The starting design was an antibody Fv, one VH paired with one VL, docked against the Co-chaperone HscB C-terminal oligomerisation domain-containing protein from Guyparkeria sp. SCN-R1. Its loops lay across a mostly helical face of the target and the loops beside it. Every structure and every change in binding described here came from computer modelling of the interface; nothing was measured. Residues were numbered sequentially along each chain.

Target sequence: MRDDVKEFKARIGMARAAQSGPPEDELRARIESDPTDCEAREALAAKLAIRNDIEGALEQNYQIMLRDRSYNEDAGRRGLIDLFEMLGDSHPLTRQYRRKMFGLLH

Starting design: VH: EVQLVESGGGLVQPGGSLRLSCAASGYTISDYAMNWVRQAPGKGLEWVGMILAKDGYERYNQKFKDRFTISVDKSKNTLYLQMNSLRAEDTAVYYCARVGRNTETPQFDYWGQGTLVTVSS VL: DIQMTQSPSSLSASVGDRVTITCRASKTIFSVLAWYQQKPGKAPKLLIYSASTLQSGVPSRFSGSGSGTDFTLTISSLQPEDFATYYCQQSLELPFTFGQGTKVEIK

Structure prediction before any mutation:
């Protein structure tokens, strides 16, 4: 599958998730009151990705892995991998967050 | 020196159960993601599942339909594979393997020598 | 699941030959690929991780290359102790998956 087709599919999926969720301010308030609210973090990651805050989206997915590795069929890890596919292998953020993700196996 | 030693293999009839052990030495088993990998006679390698005991995180190859359970006894530094409802196709050498400390990518840096499970009537 | 396909399934070679084994993933795995060597009756042994990084203690005649979906293991000058079966493995996604193996036999 071509890289531009994979990027397009990932953007469509993120757009759909962002449209179906609560507003960003509500999600941030939930996370502030309960940092382990991985449902809120997943929704926030999608909204951040859509407005091109890719580092923010990566961080939310990493926090899901850190706080509940098994959440929603490993949604944190899957979210990171989706963002890596959007950024590409050579992007500094891909390399940085891939190291963080795999570091959690220790 | 890191060492992994499997035991508990043997002959079992279809529908039976067997528990395999993997005794670890030279490191604390609960600090690493530990895996079971099997190899049917003359065939390739197949991942069975993984546990990271300090997180309570475990994942399985769905092929086994909840028949297999991985656990760790921290006091004995030992990994276990409980196999239930065994079938002829489960005949294989079973290896335990450790994910290495390298944070760039996960890989199995140490393996045991394996224990043979034969499921036959 | 990510399928890993090795080529060839087997090959015959002489000592001193250059041997090339390929591995293809069904989707990008970036460089999250390892190569293992297995001799009859023995456990697999890690040769290469992160697609191209040689494991400590592995002879320099072994090398790995590739990224994305296409990967290669090369033995620059085959030695008698290299007759074995070789496996690639992706560890990006669960389940971890292996190629079907490449048996390297003496000619």
């Amino acid at each position: 599958m071509r890289d531009d087709v994979k990027e397009f599919k990932a953007r469509i999926g993120m757009a759909r998730a962002a449209q179906s969720g609560p507003p960003e301010d509500e999600l941030r308030a939930r996370i502030e009151s309960d940092p382990t609210d991985c449902e809120a973090r997943e929704a926030l990651a999608a909204k951040l990705a859509i407005r091109n805050d890719i580092e923010g989206a990566l961080e939310q997915n990493y926090q899901i892995m850190l706080r509940d590795r098994s959440y929603n069929e490993d949604a944190g890890r899957r979210g990171l991998i989706d963002l890596f596919e959007m950024l590409g292998d050579s992007h500094p953020l891909t390399r940085q967050y891939r190291r963080k993700m795999f570091g959690l196996l220790h | 020196e890191v060492q992994l030693v499997e035991s508990g293999g043997g002959l079992v009839q279809p529908g039976g159960s067997l528990r395999l052990s993997c005794a670890a030495s030279g490191y604390t088993i609960s600090d690493y993601a530990m895996n079971w990998v099997r190899q049917a006679p003359g065939k390739g390698l197949e991942w069975v599942g993984m546990i990271l005991a300090k997180d309570g995180y475990e994942r399985y190859n769905q092929k086994f339909k909840d028949r297999f359970t991985i656990s760790v006894d921290k006091s004995k530094n030992t990994l276990y594979l409980q196999m239930n409802s065994l079938r002829a196709e489960d005949t294989a050498v079973y290896y335990c393997a450790r994910v290495g400390r390298n944070t760039e990518t996960p890989q199995f840096d140490y393996w045991g020598q394996g224990t043979l499970v034969t499921v036959s009537s | 699941d990510i399928q890993m396909t090795q080529s060839p399934s087997s090959l015959s070679a002489s000592v001193g030959d250059r041997v090339t084994i390929t591995c293809r993933a069904s989707k990008t795995i970036f460089s999250v690929l390892a190569w293992y060597q297995q001799k009859p009756g023995k456990a697999p042994k890690l040769l290469i991780y992160s697609a191209s990084t040689l494991q400590s203690g592995v002879p320099s005649r072994f090398s790995g290359s590739g990224s994305g979906t296409d990967f290669t293991l090369t033995i620059s000058s085959l030695q008698p102790e290299d007759f074995a079966t070789y496996y690639c493995q992706q560890s990006l996604e669960l389940p971890f998956t292996f190629g079907q193996g490449t048996k390297v036999e003496i000619k």

VH covered the end of the target chain. Ala33 in CDR-H1 and Leu52 in CDR-H2 packed on target Leu105, while Pro106 in CDR-H3 packed on target Phe102 and Leu105. The backbone of VH Gly100 and Arg101 hydrogen-bonded to target His106, and the side chain of VH Lys54 reached the backbone of that same residue. Charge pairs framed this patch: VH Asp55 with target Arg69, and VH Arg59 with target Asp74. VL sat farther along, with Lys27 paired to target Glu85, Phe30 against target Phe84, Glu85 and Asp89, and Leu92 against target Ile81.

The first mutant carried one substitution, Pro106Gly in CDR-H3 of VH. It came out far behind the starting design in the prediction. Pro106 had packed on target Phe102 and Leu105, and the model could not place Gly106 with confidence. Glycine has no side chain to fill that greasy spot, which probably accounts for much of the loss. Pro106 was kept.

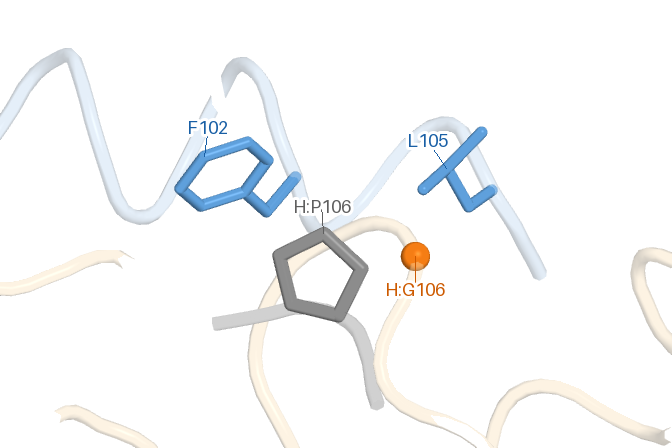
Close-up of Pro106Gly in VH, laid onto the earlier design's pose, with the old side chain in gray, the new one in orange and target residues Phe102 and Leu105 in blue. Here and below, any dashes link polar atoms that lie close in one sampled model; some don't hold up in repeat predictions, and the text doesn't count them.

The next mutant paired two VH substitutions, Ala33Val in CDR-H1 and Asp55Trp in CDR-H2. Computed binding went down sharply. Ala33 had packed on target Leu105, and Asp55 had formed a salt bridge with target Arg69; neither replacement settled into a reliable position. Tryptophan carries no negative charge to answer the arginine, a likely part of the problem, but the two changes were made together and their shares cannot be separated. Both were dropped.

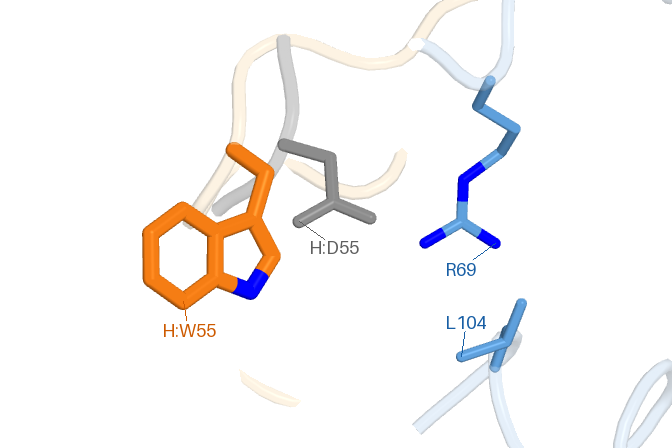
Close-up of Asp55Trp in VH, laid onto the earlier design's pose, with target residues Arg69 and Leu104.

In CDR-L1 of VL, the substitution was Phe30Tyr. It was expected to hurt binding badly. Phe30 had lain against target Phe84, Glu85 and Asp89, whereas the position of Tyr30 was left uncertain. The two side chains differ only by a hydroxyl group, so the added polar group was perhaps poorly accommodated where the plain ring had packed. The best design so far kept its phenylalanine.

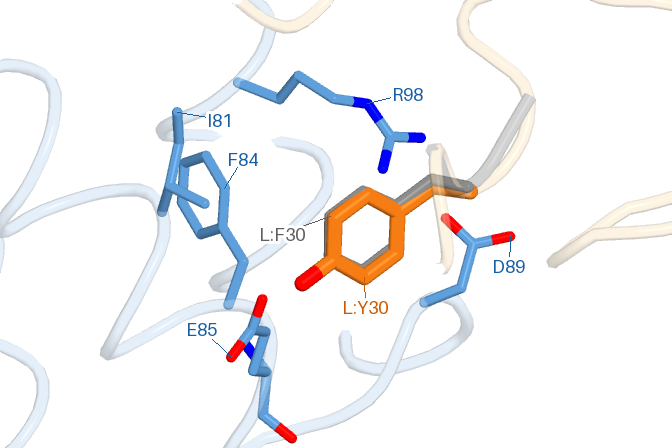
Close-up of Phe30Tyr in VL with target residues Ile81, Phe84, Glu85, Asp89 and Arg98.

Another mutant joined Glu58Thr in CDR-H2 of VH to Glu93Tyr in CDR-L3 of VL. It outperformed its parent in silico by a plain margin, and both substitutions were carried forward. At VH position 58, neither the old nor the new residue had a steady contact with the target. VL Glu93, by contrast, had sat near target Glu85, a like charge. Tyr93 packed on target Ile81 and hydrogen-bonded to Glu85, and neighbouring VL Leu94 now packed on target Arg77. Trading a repulsion for a hydrogen bond is a plausible source of the gain, though the pair was not tested separately.

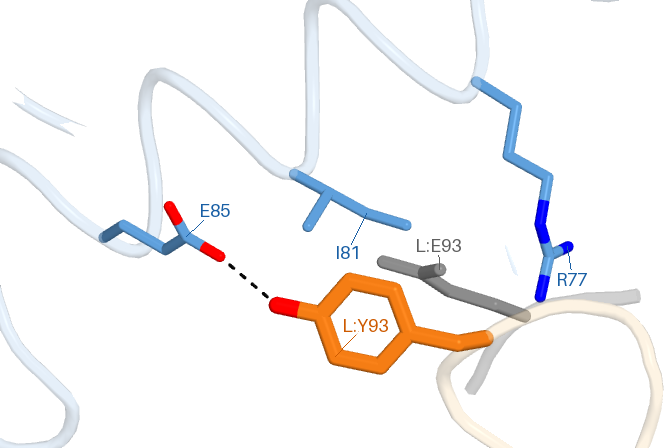
Close-up of Glu93Tyr in VL with target residues Arg77, Ile81 and Glu85.

Two adjacent CDR-L3 substitutions in VL followed, Tyr93Trp and Leu94Tyr. Computed binding stayed about level, and the best design so far was left unchanged. Trp93 still packed on target Ile81 and also touched Glu85, but the hydrogen bond Tyr93 had made to Glu85 was gone. Tyr94 packed on target Arg77 just as Leu94 had. Large aromatic side chains were evidently tolerated here as a pair, perhaps because the new packing offset the lost hydrogen bond.

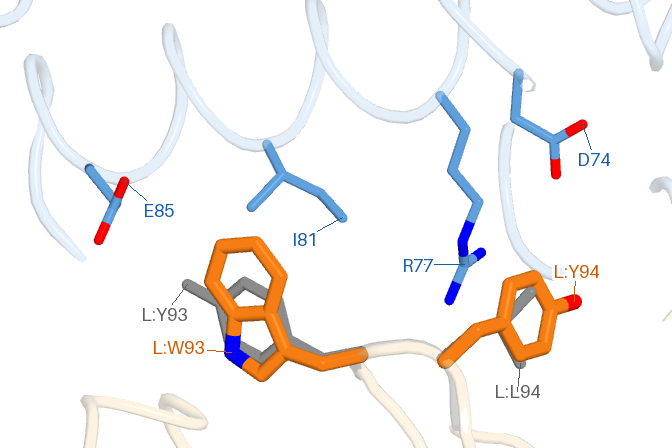
Close-up of Tyr93Trp and Leu94Tyr in VL with target residues Asp74, Arg77, Ile81 and Glu85.

One mutant combined Arg59Gln in CDR-H2 of VH with Leu94Arg in CDR-L3 of VL. It underperformed heavily in silico. Arg59 had held a salt bridge with target Asp74, and Leu94 had packed on target Arg77; neither new side chain was placed dependably. Glutamine is uncharged and cannot form that salt bridge, while an arginine at 94 would bring positive charge towards target Arg77. Either could have contributed, and the mutant does not say which mattered more. Arg59 and Leu94 remained.

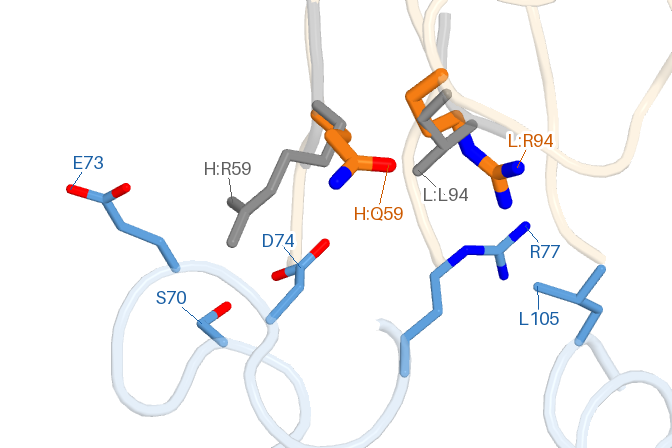
Close-up of Leu94Arg in VL and Arg59Gln in VH, laid onto the earlier design's pose, with target residues Ser70, Glu73, Asp74, Arg77 and Leu105.

Position 30 of VL was changed again, this time by Phe30Trp. The mutant came out behind in the prediction, by a clear but not extreme margin. Phe30 had touched target Phe84, Glu85, Asp89 and Arg98; Trp30 kept all of these except Glu85. With so much contact preserved, the list of neighbours explains the drop only in part. The larger ring system may simply have fitted less well than phenylalanine, which stayed in place.

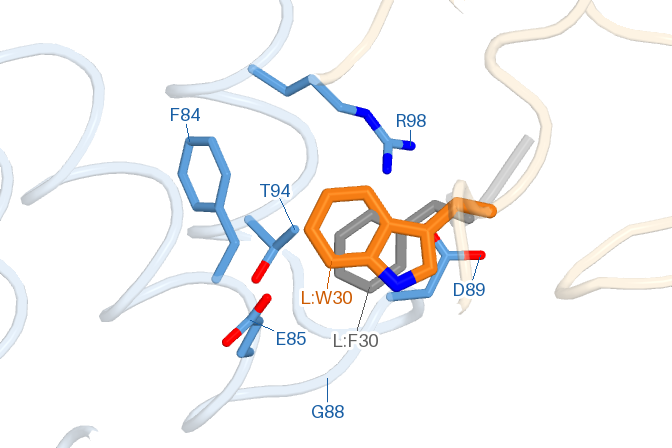
Close-up of Phe30Trp in VL with target residues Phe84, Glu85, Gly88, Asp89, Thr94 and Arg98.

Leu92Tyr, in CDR-L3 of VL, was the only substitution in the following mutant. It was expected to hurt binding severely. The side chain of Leu92 had packed on target Ile81 while its backbone hydrogen-bonded to target Arg77, and no dependable placement emerged for Tyr92. A bulkier side chain with a polar hydroxyl was probably a poor substitute for a compact, greasy one beside an isoleucine. Leu92 was retained.

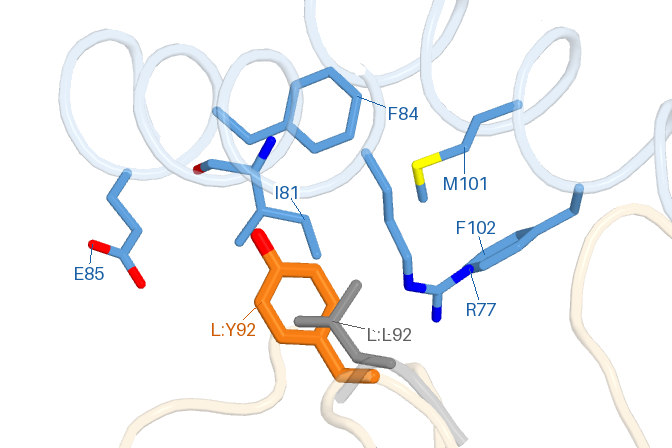
Close-up of Leu92Tyr in VL, laid onto the earlier design's pose, with target residues Arg77, Ile81, Phe84, Glu85, Met101 and Phe102.

Two CDR-H2 substitutions in VH came next, Asp55Asn and Arg59Phe. Together they sent computed binding far down. Asp55 had paired with target Arg69, and Asn55 made no steady contact. Arg59 had paired with target Asp74, whereas Phe59 packed on Arg69 instead. VH Tyr57 also lost its packing and hydrogen bond to Asp74. Both substitutions removed a charge that had faced its opposite, a likely reason for the fall, but their effects remained entangled. Neither was kept.

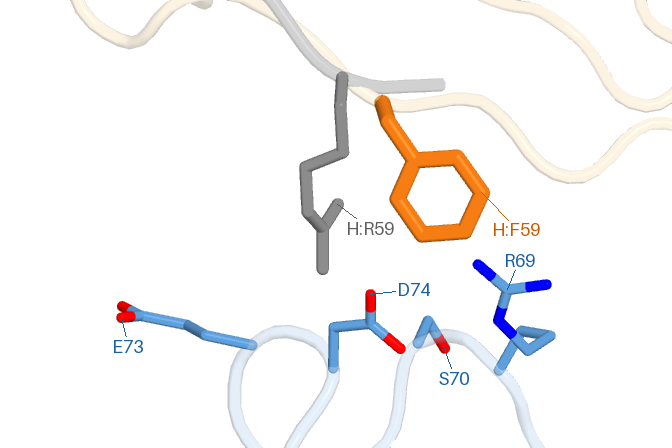
Close-up of Arg59Phe in VH with target residues Arg69, Ser70, Glu73 and Asp74.

A further mutant linked Arg101Glu in CDR-H3 of VH with Phe30Ser in CDR-L1 of VL. It fell far behind the best design so far in the prediction. Arg101 had packed on target His106, and Phe30 on target Phe84, Glu85, Asp89 and Arg98; the model was unsure where either replacement belonged. Serine is too small and polar to reproduce the packing of an aromatic ring, which may explain part of the loss. The contribution of Arg101Glu could not be isolated, and both original residues stayed.

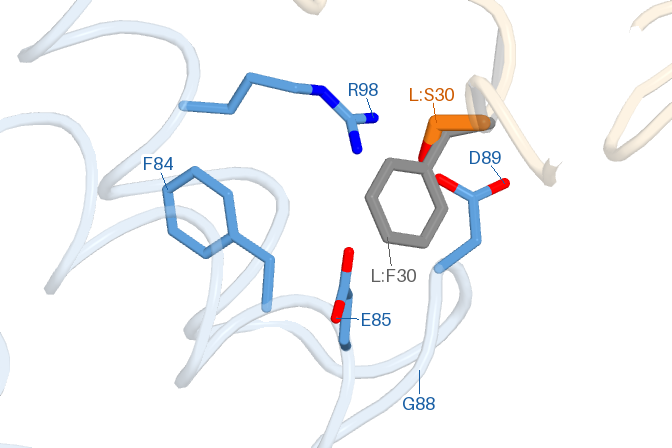
Close-up of Phe30Ser in VL, laid onto the earlier design's pose, with target residues Phe84, Glu85, Gly88, Asp89 and Arg98.

Arg59Leu then changed VH position 59 in CDR-H2 on its own. The mutant underperformed in silico by a plain margin. The salt bridge between Arg59 and target Asp74 disappeared, leaving Leu59 with only a marginal touch on that residue, and VH Tyr57 stopped packing on it too. New contacts from VH Met50, Leu52 and Tyr57 to target Leu105, Arg69 and Ser70 did not make up the difference. Leucine has no charge to offer an aspartate, the likeliest reason for the decline. Arg59 was kept.

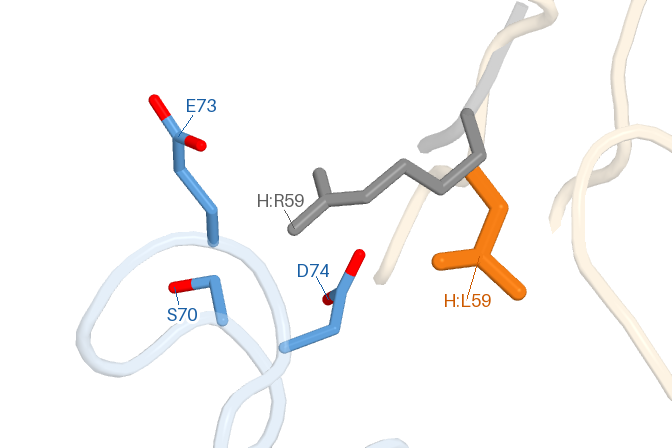
Close-up of Arg59Leu in VH with target residues Ser70, Glu73 and Asp74.

In CDR-H3 of VH, the substitution was Thr103Leu. It came out plainly ahead in the prediction and was carried forward. Thr103 had made no steady contact with the target; Leu103 packed on target Arg99. VH Val99 lost its contact with target Leu105, evidently an affordable price. The longer, greasier side chain probably helped by resting against the carbon-rich part of the arginine.

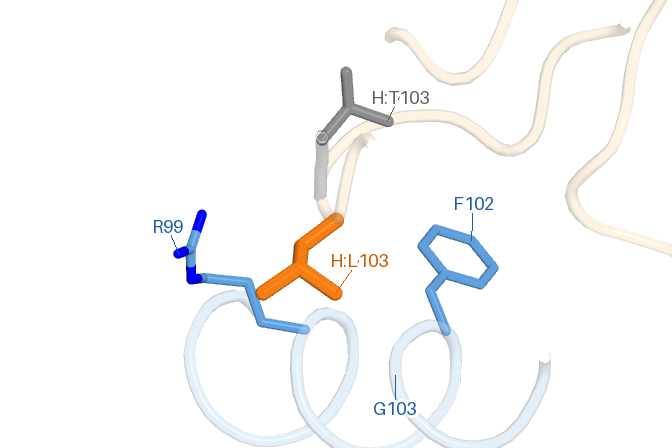
Close-up of Thr103Leu in VH with target residues Arg99, Phe102 and Gly103.

One mutant reversed two earlier gains at once, with Leu103Thr in VH and Tyr93Glu in VL. Computed binding dropped a long way. Thr103 again lacked a steady contact, and VH Glu104 stopped packing on target Arg99. Glu93 gave up the packing on target Ile81 and the hydrogen bond to Glu85, and once more set like charges close together. That repulsion probably contributed, alongside the loss of Leu103. The best design so far kept Leu103 and Tyr93.

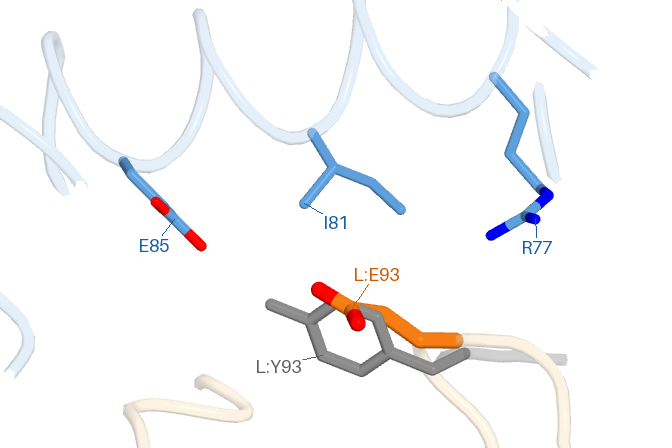
Close-up of Tyr93Glu in VL with target residues Arg77, Ile81 and Glu85.

Leu94Pro, in CDR-L3 of VL, was tried alone. It was expected to hurt, by a plain margin. Leu94 had packed on target Arg77, which Pro94 scarcely met. Nearby, the backbone hydrogen bond from VL Leu92 to Arg77 and the hydrogen bond from VL Tyr93 to target Glu85 were both lost, and VH Arg59 came near Arg77, a like charge. Proline's rigidity may have disturbed the loop around it. Leu94 stayed.

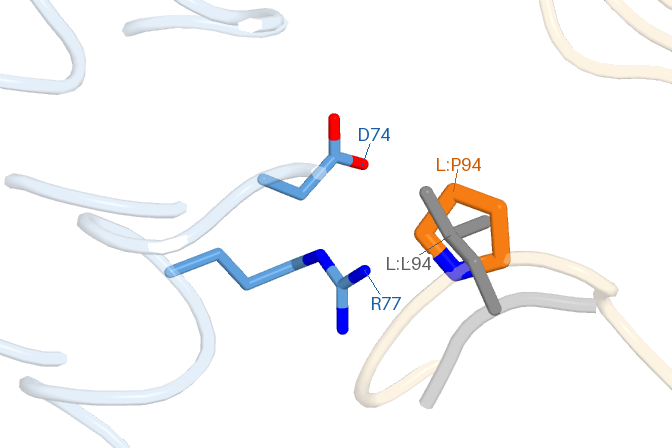
Close-up of Leu94Pro in VL with target residues Asp74 and Arg77.

Two more VH substitutions were combined, Tyr32Ile in CDR-H1 and Leu52Phe in CDR-H2. The prediction showed no clear change, so neither was adopted. Ile32 packed on target His106 as Tyr32 had, and Phe52 extended the packing of Leu52 on target Leu105 to Arg69 and His106. Against that, VH Lys54 lost its hydrogen bond to the backbone of His106, and the CDR-H3 backbone contacts there shifted from Gly100 to Arg101 and Asn102. Gains and losses appeared to balance.

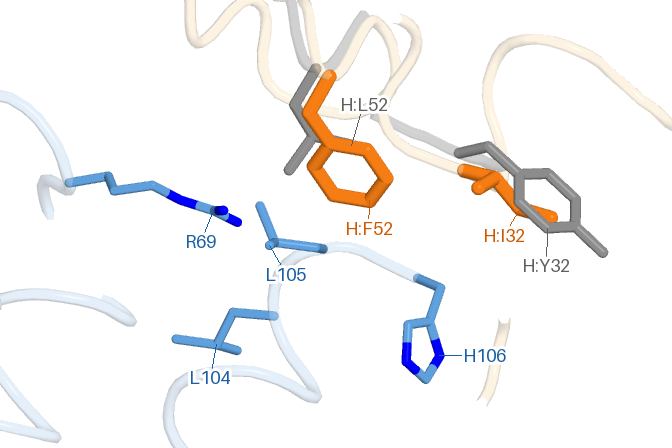
Close-up of Leu52Phe and Tyr32Ile in VH with target residues Arg69, Leu104, Leu105 and His106.

The overall best was therefore the mutant that had added Thr103Leu. It differed from the starting design by three substitutions, Glu58Thr and Thr103Leu in VH and Glu93Tyr in VL, and its computed binding was far higher than at the start.

Final design: VH: EVQLVESGGGLVQPGGSLRLSCAASGYTISDYAMNWVRQAPGKGLEWVGMILAKDGYTRYNQKFKDRFTISVDKSKNTLYLQMNSLRAEDTAVYYCARVGRNLETPQFDYWGQGTLVTVSS VL: DIQMTQSPSSLSASVGDRVTITCRASKTIFSVLAWYQQKPGKAPKLLIYSASTLQSGVPSRFSGSGSGTDFTLTISSLQPEDFATYYCQQSLYLPFTFGQGTKVEIK

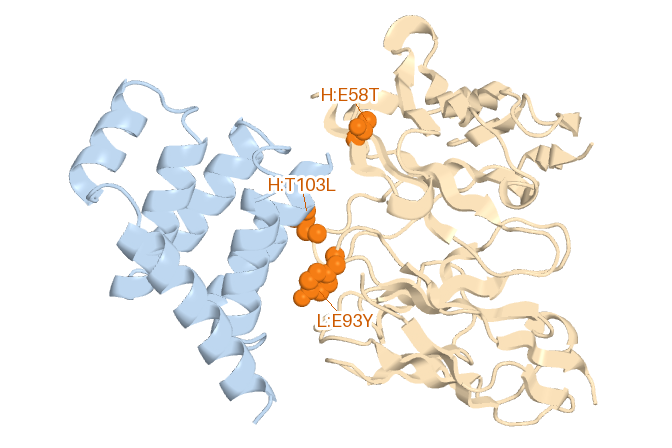
The whole final complex, with the target in pale blue, the binder in pale orange and the side chains that differ from the start as orange spheres.

Taken together, the predictions favored a binder that matched greasy patches with compact or aromatic side chains and answered each exposed charge with its opposite. On VL, position 30 called for phenylalanine: tyrosine and tryptophan alone both lost ground, so an aromatic ring was not enough by itself. Position 92 favored leucine against target Ile81. Position 93 suited tyrosine, with tryptophan tolerated alongside Tyr94; glutamate, near target Glu85, was best avoided, although it was never tested in isolation. Position 94 accepted leucine, or tyrosine in that same pair, but not proline, and arginine near target Arg77 looked unwise.

On VH, position 59 favored arginine opposite target Asp74, and the loss with leucine alone supported this most directly. Aspartate at 55, facing target Arg69, also appeared worth keeping, though it was only ever changed in company. Pro106 was favored over glycine against target Phe102 and Leu105, and leucine at 103 added useful packing on target Arg99. Positions 32 and 52 had some latitude, since Ile32 and Phe52 together left the prediction about level. The substitutions to avoid were those that emptied a packed site, stripped a charge from its partner or set like charges side by side.